Stepwise substitutions in a minibinder against a RelE/ParE family toxin

Target, a type II toxin-antitoxin system RelE/ParE family toxin: MPRWVVVVQSGYGESYSLDEVEHIEDTLERARARLYELACTHRPRTGLRQKSRKVYRIGDGYEYFVTVEGKISTHHVLYRLAELAWSTDTEPNPWQ

Starting design, an 80-residue helical minibinder: SAERVRELLREVEALFERLEAVPGIDVKQYRQDVHTIRVAVNRHLAAGGDDDDEMGRNIREVAQDEMALMRAEMAAHANQ

Predicted complex (target, then binder):
Amino acid sequence: MPRWVVVVQSGYGESYSLDEVEHIEDTLERARARLYELACTHRPRTGLRQKSRKVYRIGDGYEYFVTVEGKISTHHVLYRLAELAWSTDTEPNPWQ
Amino acid sequence: SAERVRELLREVEALFERLEAVPGIDVKQYRQDVHTIRVAVNRHLAAGGDDDDEMGRNIREVAQDEMALMRAEMAAHANQ
Repeated sequence: MPRWVVVVQSGYGESYSLDEVEHIEDTLERARARLYELACTHRPRTGLRQKSRKVYRIGDGYEYFVTVEGKISTHHVLYRLAELAWSTDTEPNPWQ
Repeated sequence: SAERVRELLREVEALFERLEAVPGIDVKQYRQDVHTIRVAVNRHLAAGGDDDDEMGRNIREVAQDEMALMRAEMAAHANQ
């Protein structure tokens, strides 16, 4: 099974963050479906109230731009699906 | 007057400094929230806003919510 990670990017300057949301070992179709589900429901911030949320698909469903309207601010969040292309964990000791 | 909004920002920031000093607490989300509140306050003041207009009330509510979360975090940590 291919391995994927959903990544969330939000904020600016000192409040910028890039985080892993969820690791997925599944088909592409199911991984993209899970990405969409997370883009609709994942809440990357606490302590601030969400009034509304809009989810925009970018291209073929590998990225979603999310606008979260809160009581005091609007937040822009980007969710991306990434496939594991290579890892030292999947190679027999390549450094020997 | 926007005195209450200014005071709440100072209180939020002071409480965050106390939280940040506690070893073992992940403050990343609290830091982001405090920054969001600071930006909202600065915009509100620049626009000549008051404590009691809609945005002033929203800022005060969110700031109070954030302080409650930070206090709960410190209390939970102290019981360990």

The site consisted mostly of target loops, with a few strand residues, in three stretches: Ser10 to Asp19, Pro44 to Arg49, and Lys71 to His75. In the starting design, the binder's second helix ran past the first two stretches and reached the target's Ile72. Its third helix lay against the target's Arg49, Lys71 and Ile72. All structures and binding outcomes described here came from computational prediction, and none was measured. Each step changed the working design, meaning the best binder up to that point, and was compared with it.

Step 1 changed Asn58 to Ser, and the variant came out level in the prediction. Asn58, on the third helix, had rested against the target's Lys71 and hydrogen bonded to its backbone. The shorter serine kept the touch but lost the bond, while the binder's Lys28 gained contact with the target's Ser17. The bond to Lys71 seemed dispensable, but with no net gain Asn58 stayed.

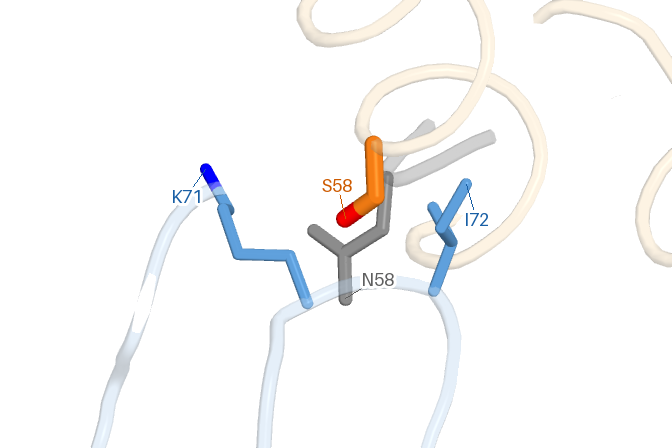
Asn58 to Ser near the target's Lys71 and Ile72, with the old side chain in gray, the new one in orange and target residues in blue. These views use one predicted model apiece and draw its polar contacts as dashes; some don't hold up in repeat predictions, and the text doesn't count them.

Step 2 changed Gln29 to Trp on the second helix, with little effect on predicted binding. Glutamine had hydrogen bonded to the backbone of the target's Pro44 and leaned on Arg45. Tryptophan gave up the bond and laid its ring against both residues. The broader contact may have offset the lost polar one. The substitution was not kept.

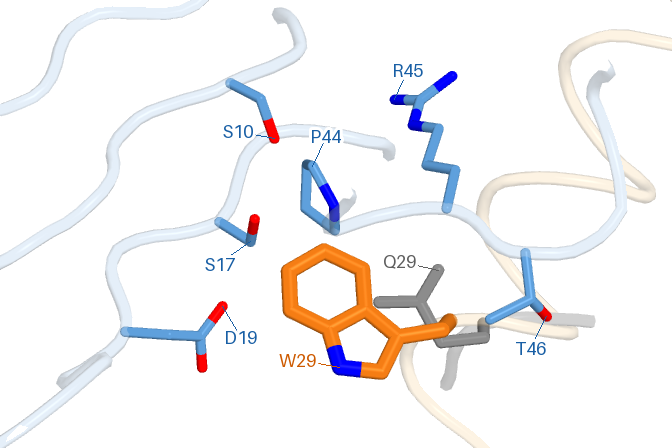
Gln29 to Trp, shown with target residues including Pro44, Arg45 and Thr46.

In step 3, Asp33 to Leu was predicted to bind about as well as the working design. Asp33, on the second helix, had formed a salt bridge with the target's Arg45 and touched Leu48. Leucine retained only the Leu48 contact. Either the salt bridge was worth little, or a better hydrophobic match made up for it. The working design was unchanged.

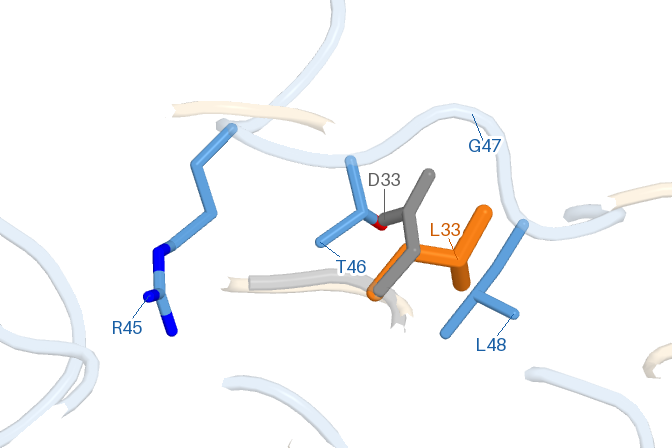
Asp33 to Leu beside the target's Arg45, Thr46, Gly47 and Leu48.

Step 4 combined Glu61 to Tyr with Leu69 to Phe, both on the third helix, and came out behind in the prediction. Glu61 had formed salt bridges with the target's Arg49 and Lys71, while Leu69 had only grazed Gly47. The variant could not be placed reliably on the target, so its contacts were unknown. Removing an acid from between basic side chains was a plausible cause, though the added bulk at 69 could also have mattered. Both were dropped.

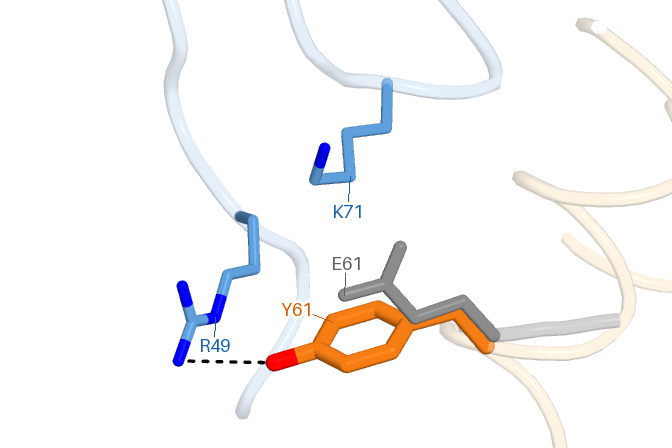
Glu61 to Tyr near the target's Arg49 and Lys71.

Step 5, Lys28 to Asn, left the prediction essentially where it was. Lys28, on the second helix, had paired with the target's Asp19, whereas the shorter, neutral asparagine made no lasting contact. Salt bridges exposed to water often contribute little, which may have been the case here. Lys28 was retained.

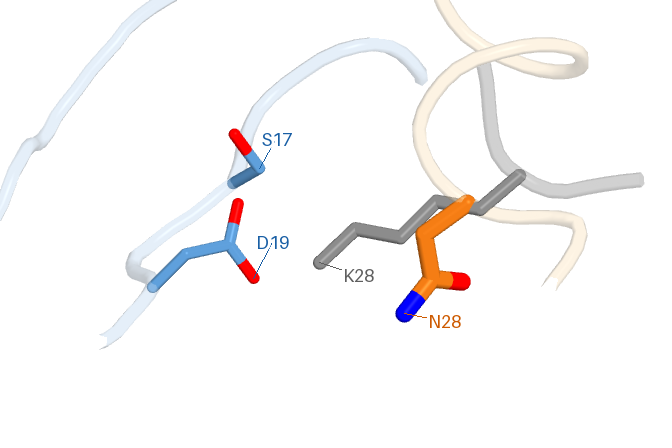
Lys28 to Asn with the target's Ser17 and Asp19.

Step 6 changed Ile59 to Arg and Glu66 to Asp, and the variant was predicted to bind far more weakly. On the third helix, Ile59 had been one of the hydrophobic side chains around the target's Ile72, and Glu66 had just brushed Gly47. No dependable bound arrangement emerged for the variant. A long, charged arginine would be expected to suit that hydrophobic cluster poorly, but the substitutions were not tested separately. Neither was kept.

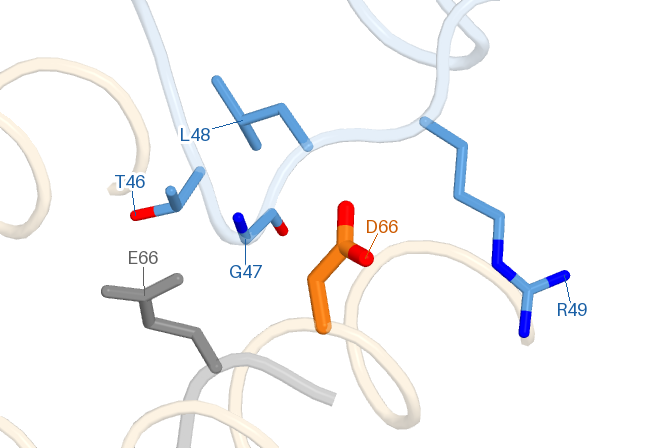
Glu66 to Asp near the target's Thr46 to Arg49, with the variant laid onto the earlier design's pose.

Step 7 changed Asp33 to Asn and came out ahead in the prediction. The salt bridge to the target's Arg45 gave way to a hydrogen bond with the backbone of Thr46, and the Leu48 contact remained. Elsewhere, the binder's Lys28 met the target's Ser17, and its His35 eased away from Ser15. Asparagine is about the size of aspartate but can donate hydrogen bonds. Since leucine had also removed the charge without any gain, the new backbone bond was the likelier source of the benefit. Asn33 entered the working design.

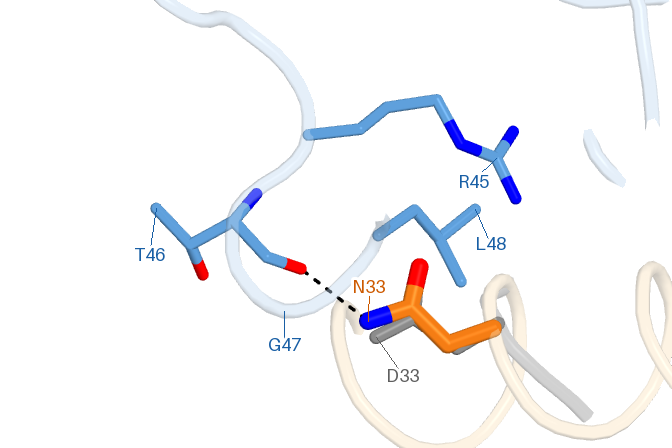
Asp33 to Asn beside the target's Arg45, Thr46, Gly47 and Leu48.

In step 8, Asn33 to Gly together with Glu61 to Leu was predicted to bind more weakly. Glycine lost the contacts with the target's Thr46 and Leu48, and the binder's Thr36 also parted from Leu48. Leu61 still lay against the target's Arg49 and Lys71 but could not pair with their charges. Glycine also tends to destabilize helices, so either substitution could have been responsible. Both were discarded.

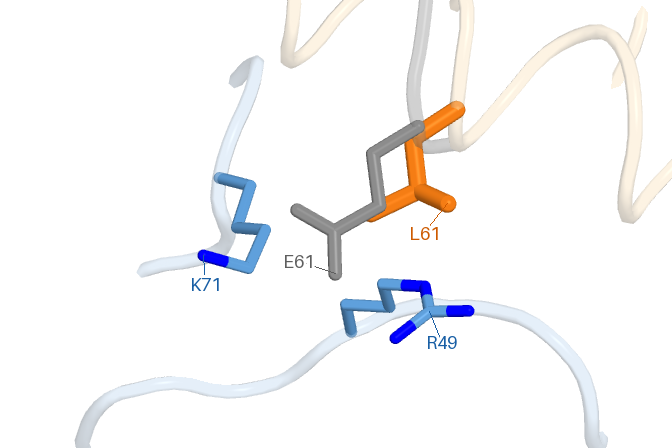
Glu61 to Leu with the target's Arg49 and Lys71.

Step 9 paired His35 to Phe with Glu66 to Asn and came out far ahead in the prediction. His35, on the second helix, had been making only faint contact with the target's Glu14 and Ser15. Phenylalanine settled against both and also reached Tyr12, a reasonable partner for a nonpolar aromatic ring. On the third helix, Asn66 hydrogen bonded to the backbone of the target's Gly47, which glutamate had merely skimmed. This step alone could not divide the credit, and both substitutions were carried forward.

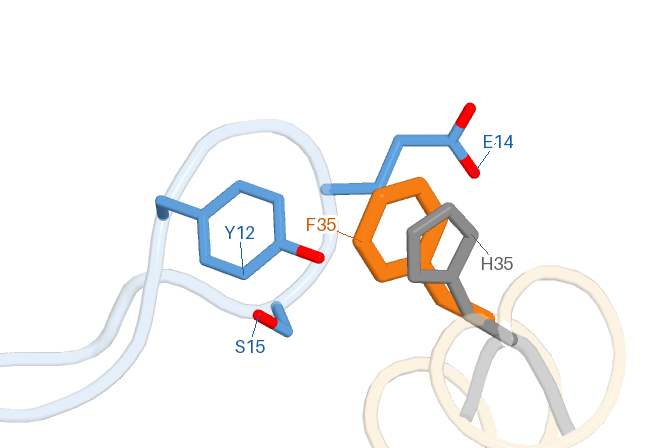
His35 to Phe with the target's Tyr12, Glu14 and Ser15.

Step 10, Arg38 to His, fell behind in the prediction. In the working design, Arg38 on the second helix formed a salt bridge with the target's Glu14. Histidine, shorter and mostly uncharged, held no contact. The binder's Phe35 also lost the target's Tyr12 and Glu14, and its Gln32 lost a hydrogen bond to Ser17, although Thr36 picked up the target's Ile72. This suggested that the salt bridge helped hold that loop against the helix. Arg38 stayed.

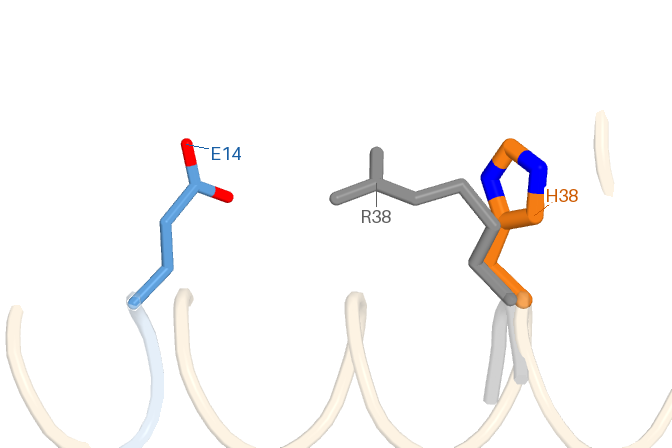
Arg38 to His near the target's Glu14.

Step 11 changed Glu20 to Asp, and predicted binding was much the same. The position lay on the first helix, where neither acid engaged the target. Shortening a side chain away from the interface while preserving its charge would be expected to do little. The substitution was not adopted.

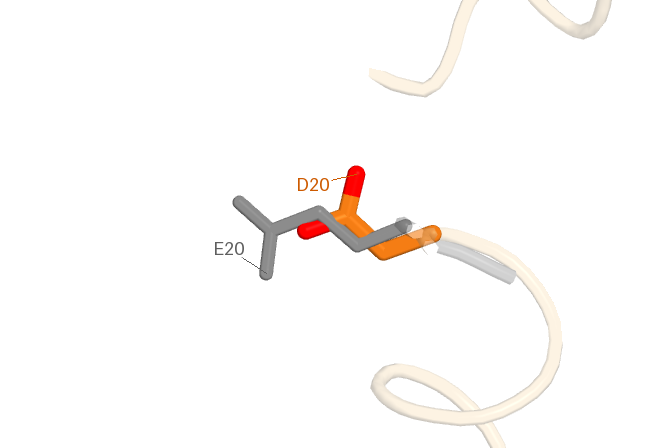
Glu20 to Asp, with no target residue close enough to be drawn.

With Asn66 to Ser in step 12, the binder was predicted to bind more weakly. The hydrogen bond to the backbone of the target's Gly47 disappeared, and serine found no replacement, probably because it was too short. A new contact between the binder's Thr36 and the target's Ile72 did not compensate. This single substitution supported a contribution from Asn66 in its own right, and asparagine was retained.

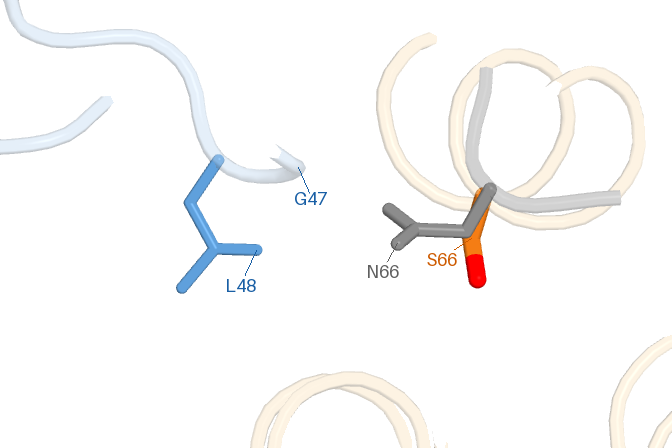
Asn66 to Ser beside the target's Gly47 and Leu48.

Step 13 changed Phe35 to Leu and Ala40 to Ile, both on the second helix, and the pair came out behind in the prediction. Leu35 still met the target's Glu14 and Ser15 but fell short of Tyr12. Ile40 kept alanine's contact with the target's Ile72 and added Ser73. Meanwhile, the binder's Ile59 lost the target's Ile72, and its Arg38 lost the salt bridge to Glu14. The larger residue at 40 may have displaced Ile59, but its effect could not be separated from the loss of the ring. Neither was kept.

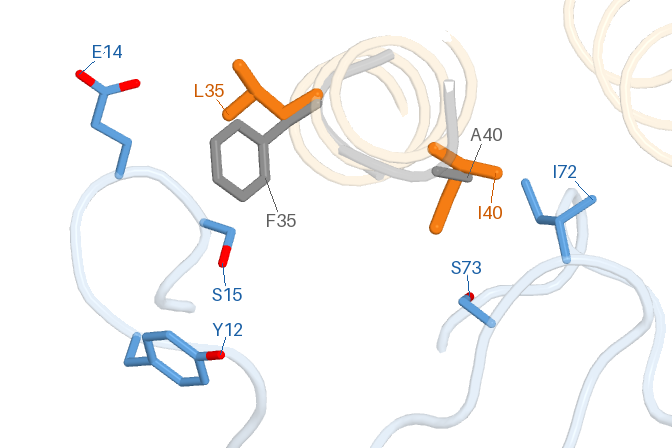
Phe35 to Leu and Ala40 to Ile with the target's Tyr12, Glu14, Ser15, Ile72 and Ser73.

Step 14, Gln29 to His, finished roughly even in the prediction. By then Gln29 was hydrogen bonding to the target's Thr46 as well as to the Pro44 backbone. Histidine lost the Pro44 bond, but bonded to both the side chain and backbone of Thr46 and rested against Arg45. Like tryptophan earlier, it appeared to exchange one adequate set of contacts for another. Gln29 remained.

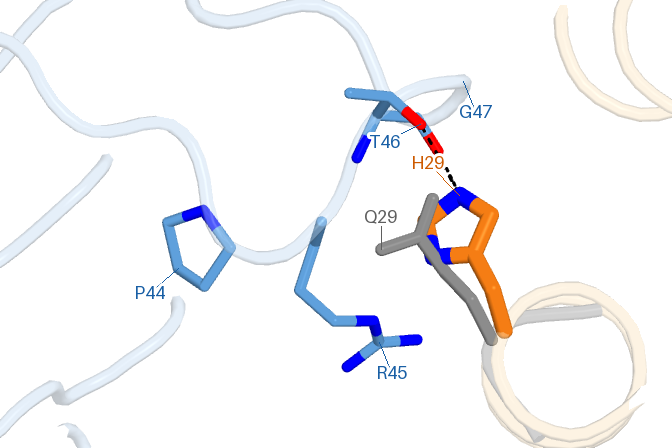
Gln29 to His with the target's Pro44, Arg45, Thr46 and Gly47.

Step 15 made Phe35 to Leu on its own, and weaker binding was predicted. Leucine again touched the target's Glu14 and Ser15 without reaching Tyr12. The binder's Lys28, Gln29 and Gln32 also lost contacts with the target's Ser17, Thr46 and Ser15, respectively, while Thr36 gained the target's Ile72. Hydrophobicity alone was apparently not enough, and the reach and flat face of phenylalanine seemed to help seat the helix. Phe35 was retained.

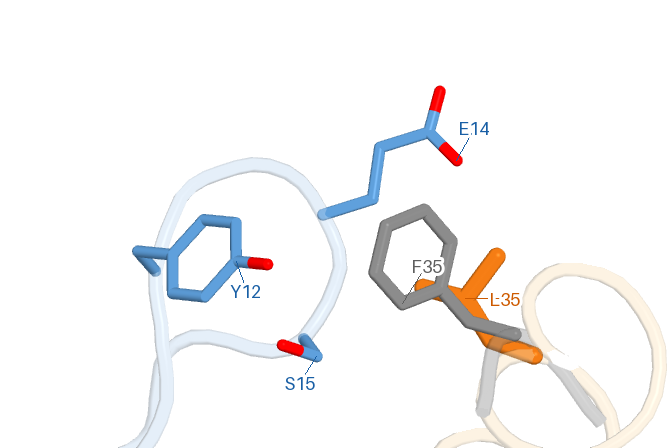
Phe35 to Leu with the target's Tyr12, Glu14 and Ser15.

Step 16 combined Phe35 to Ile with Ala40 to Leu and came out far behind in the prediction. Phe35 had covered the target's Tyr12, Glu14 and Ser15, and Ala40 had sat against Ile72. The variant's position on the target was too uncertain for new contacts to be read. Loss of the ring and crowding near Ile72 were both plausible causes, and both substitutions were dropped.

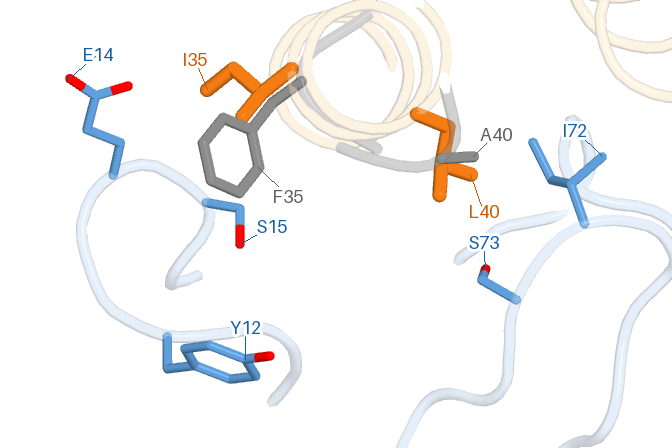
Phe35 to Ile and Ala40 to Leu with the target's Tyr12, Glu14, Ser15, Ile72 and Ser73.

In step 17, Gln32 to Arg on the second helix was predicted to bind more tightly. Arginine preserved glutamine's hydrogen bond to the backbone of the target's Ser15, and the binder's own backbone still bonded to Arg45. The longer side chain added a hydrogen bond to the target's Ser10 and lay along Ser17 instead of bonding to it. The binder's Lys28 took up a hydrogen bond to that serine, while Gln29 lost its bond to the target's Pro44. The extra reach apparently outweighed placing a positive charge near the target's Arg45. Arg32 was kept.

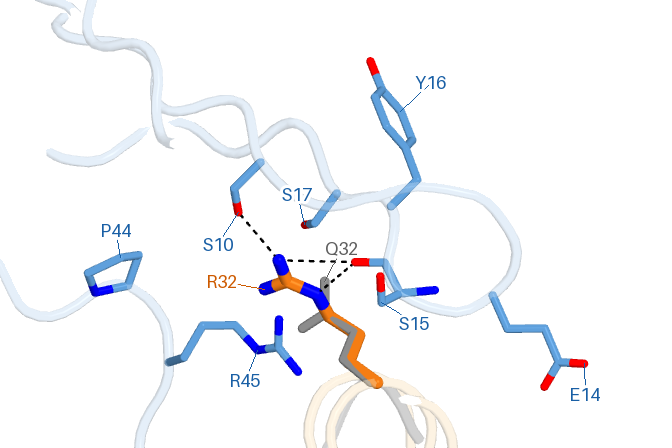
Gln32 to Arg among target residues including Ser10, Ser15, Ser17 and Arg45.

The best design overall carried Gln32 to Arg, Asp33 to Asn, His35 to Phe and Glu66 to Asn. It came out far ahead of the starting design in the prediction, with a confidently modelled interface.

Final design: SAERVRELLREVEALFERLEAVPGIDVKQYRRNVFTIRVAVNRHLAAGGDDDDEMGRNIREVAQDNMALMRAEMAAHANQ

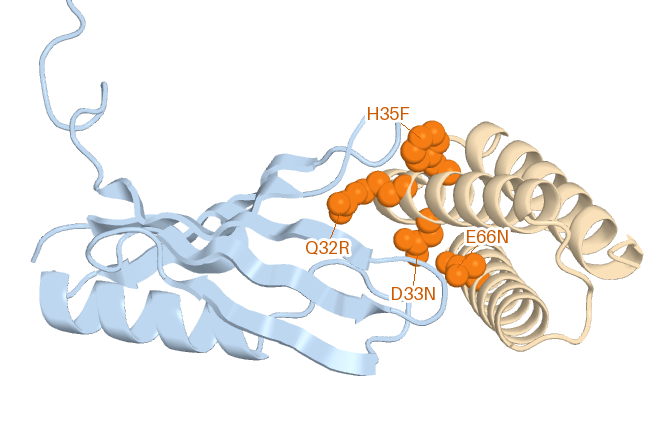
The whole final complex, with the target in pale blue, the binder in pale orange and the side chains that differ from the start as orange spheres.

Along the target's Ser10 to Ser17 stretch, the predictions favored a long hydrogen bond donor at binder position 32 and a phenylalanine at 35 that reached Tyr12. They also preferred arginine to histidine at 38, near the target's Glu14, although that salt bridge was not among the final model's contacts. Along the target's Arg45 to Leu48 loop, they favored neutral amides at 33 and 66, able to bond to the backbone of Thr46 and Gly47. Binder positions 28, 29 and 58 tolerated the substitutions tried.

The final model also kept the binder's Ala40, Met55, Ile59 and Val62 around the target's Ile72, its Thr36 against Arg45 and Leu48, and its acidic Glu61 and Asp65 facing the basic patch at Arg49 and Lys71. The predictions argued against a smaller, aliphatic side chain at 35 or serine at 66. Less firmly, since these were tried only in pairs, they argued against glycine at 33, bulk at 40, a charge at 59 and loss of the acid at 61.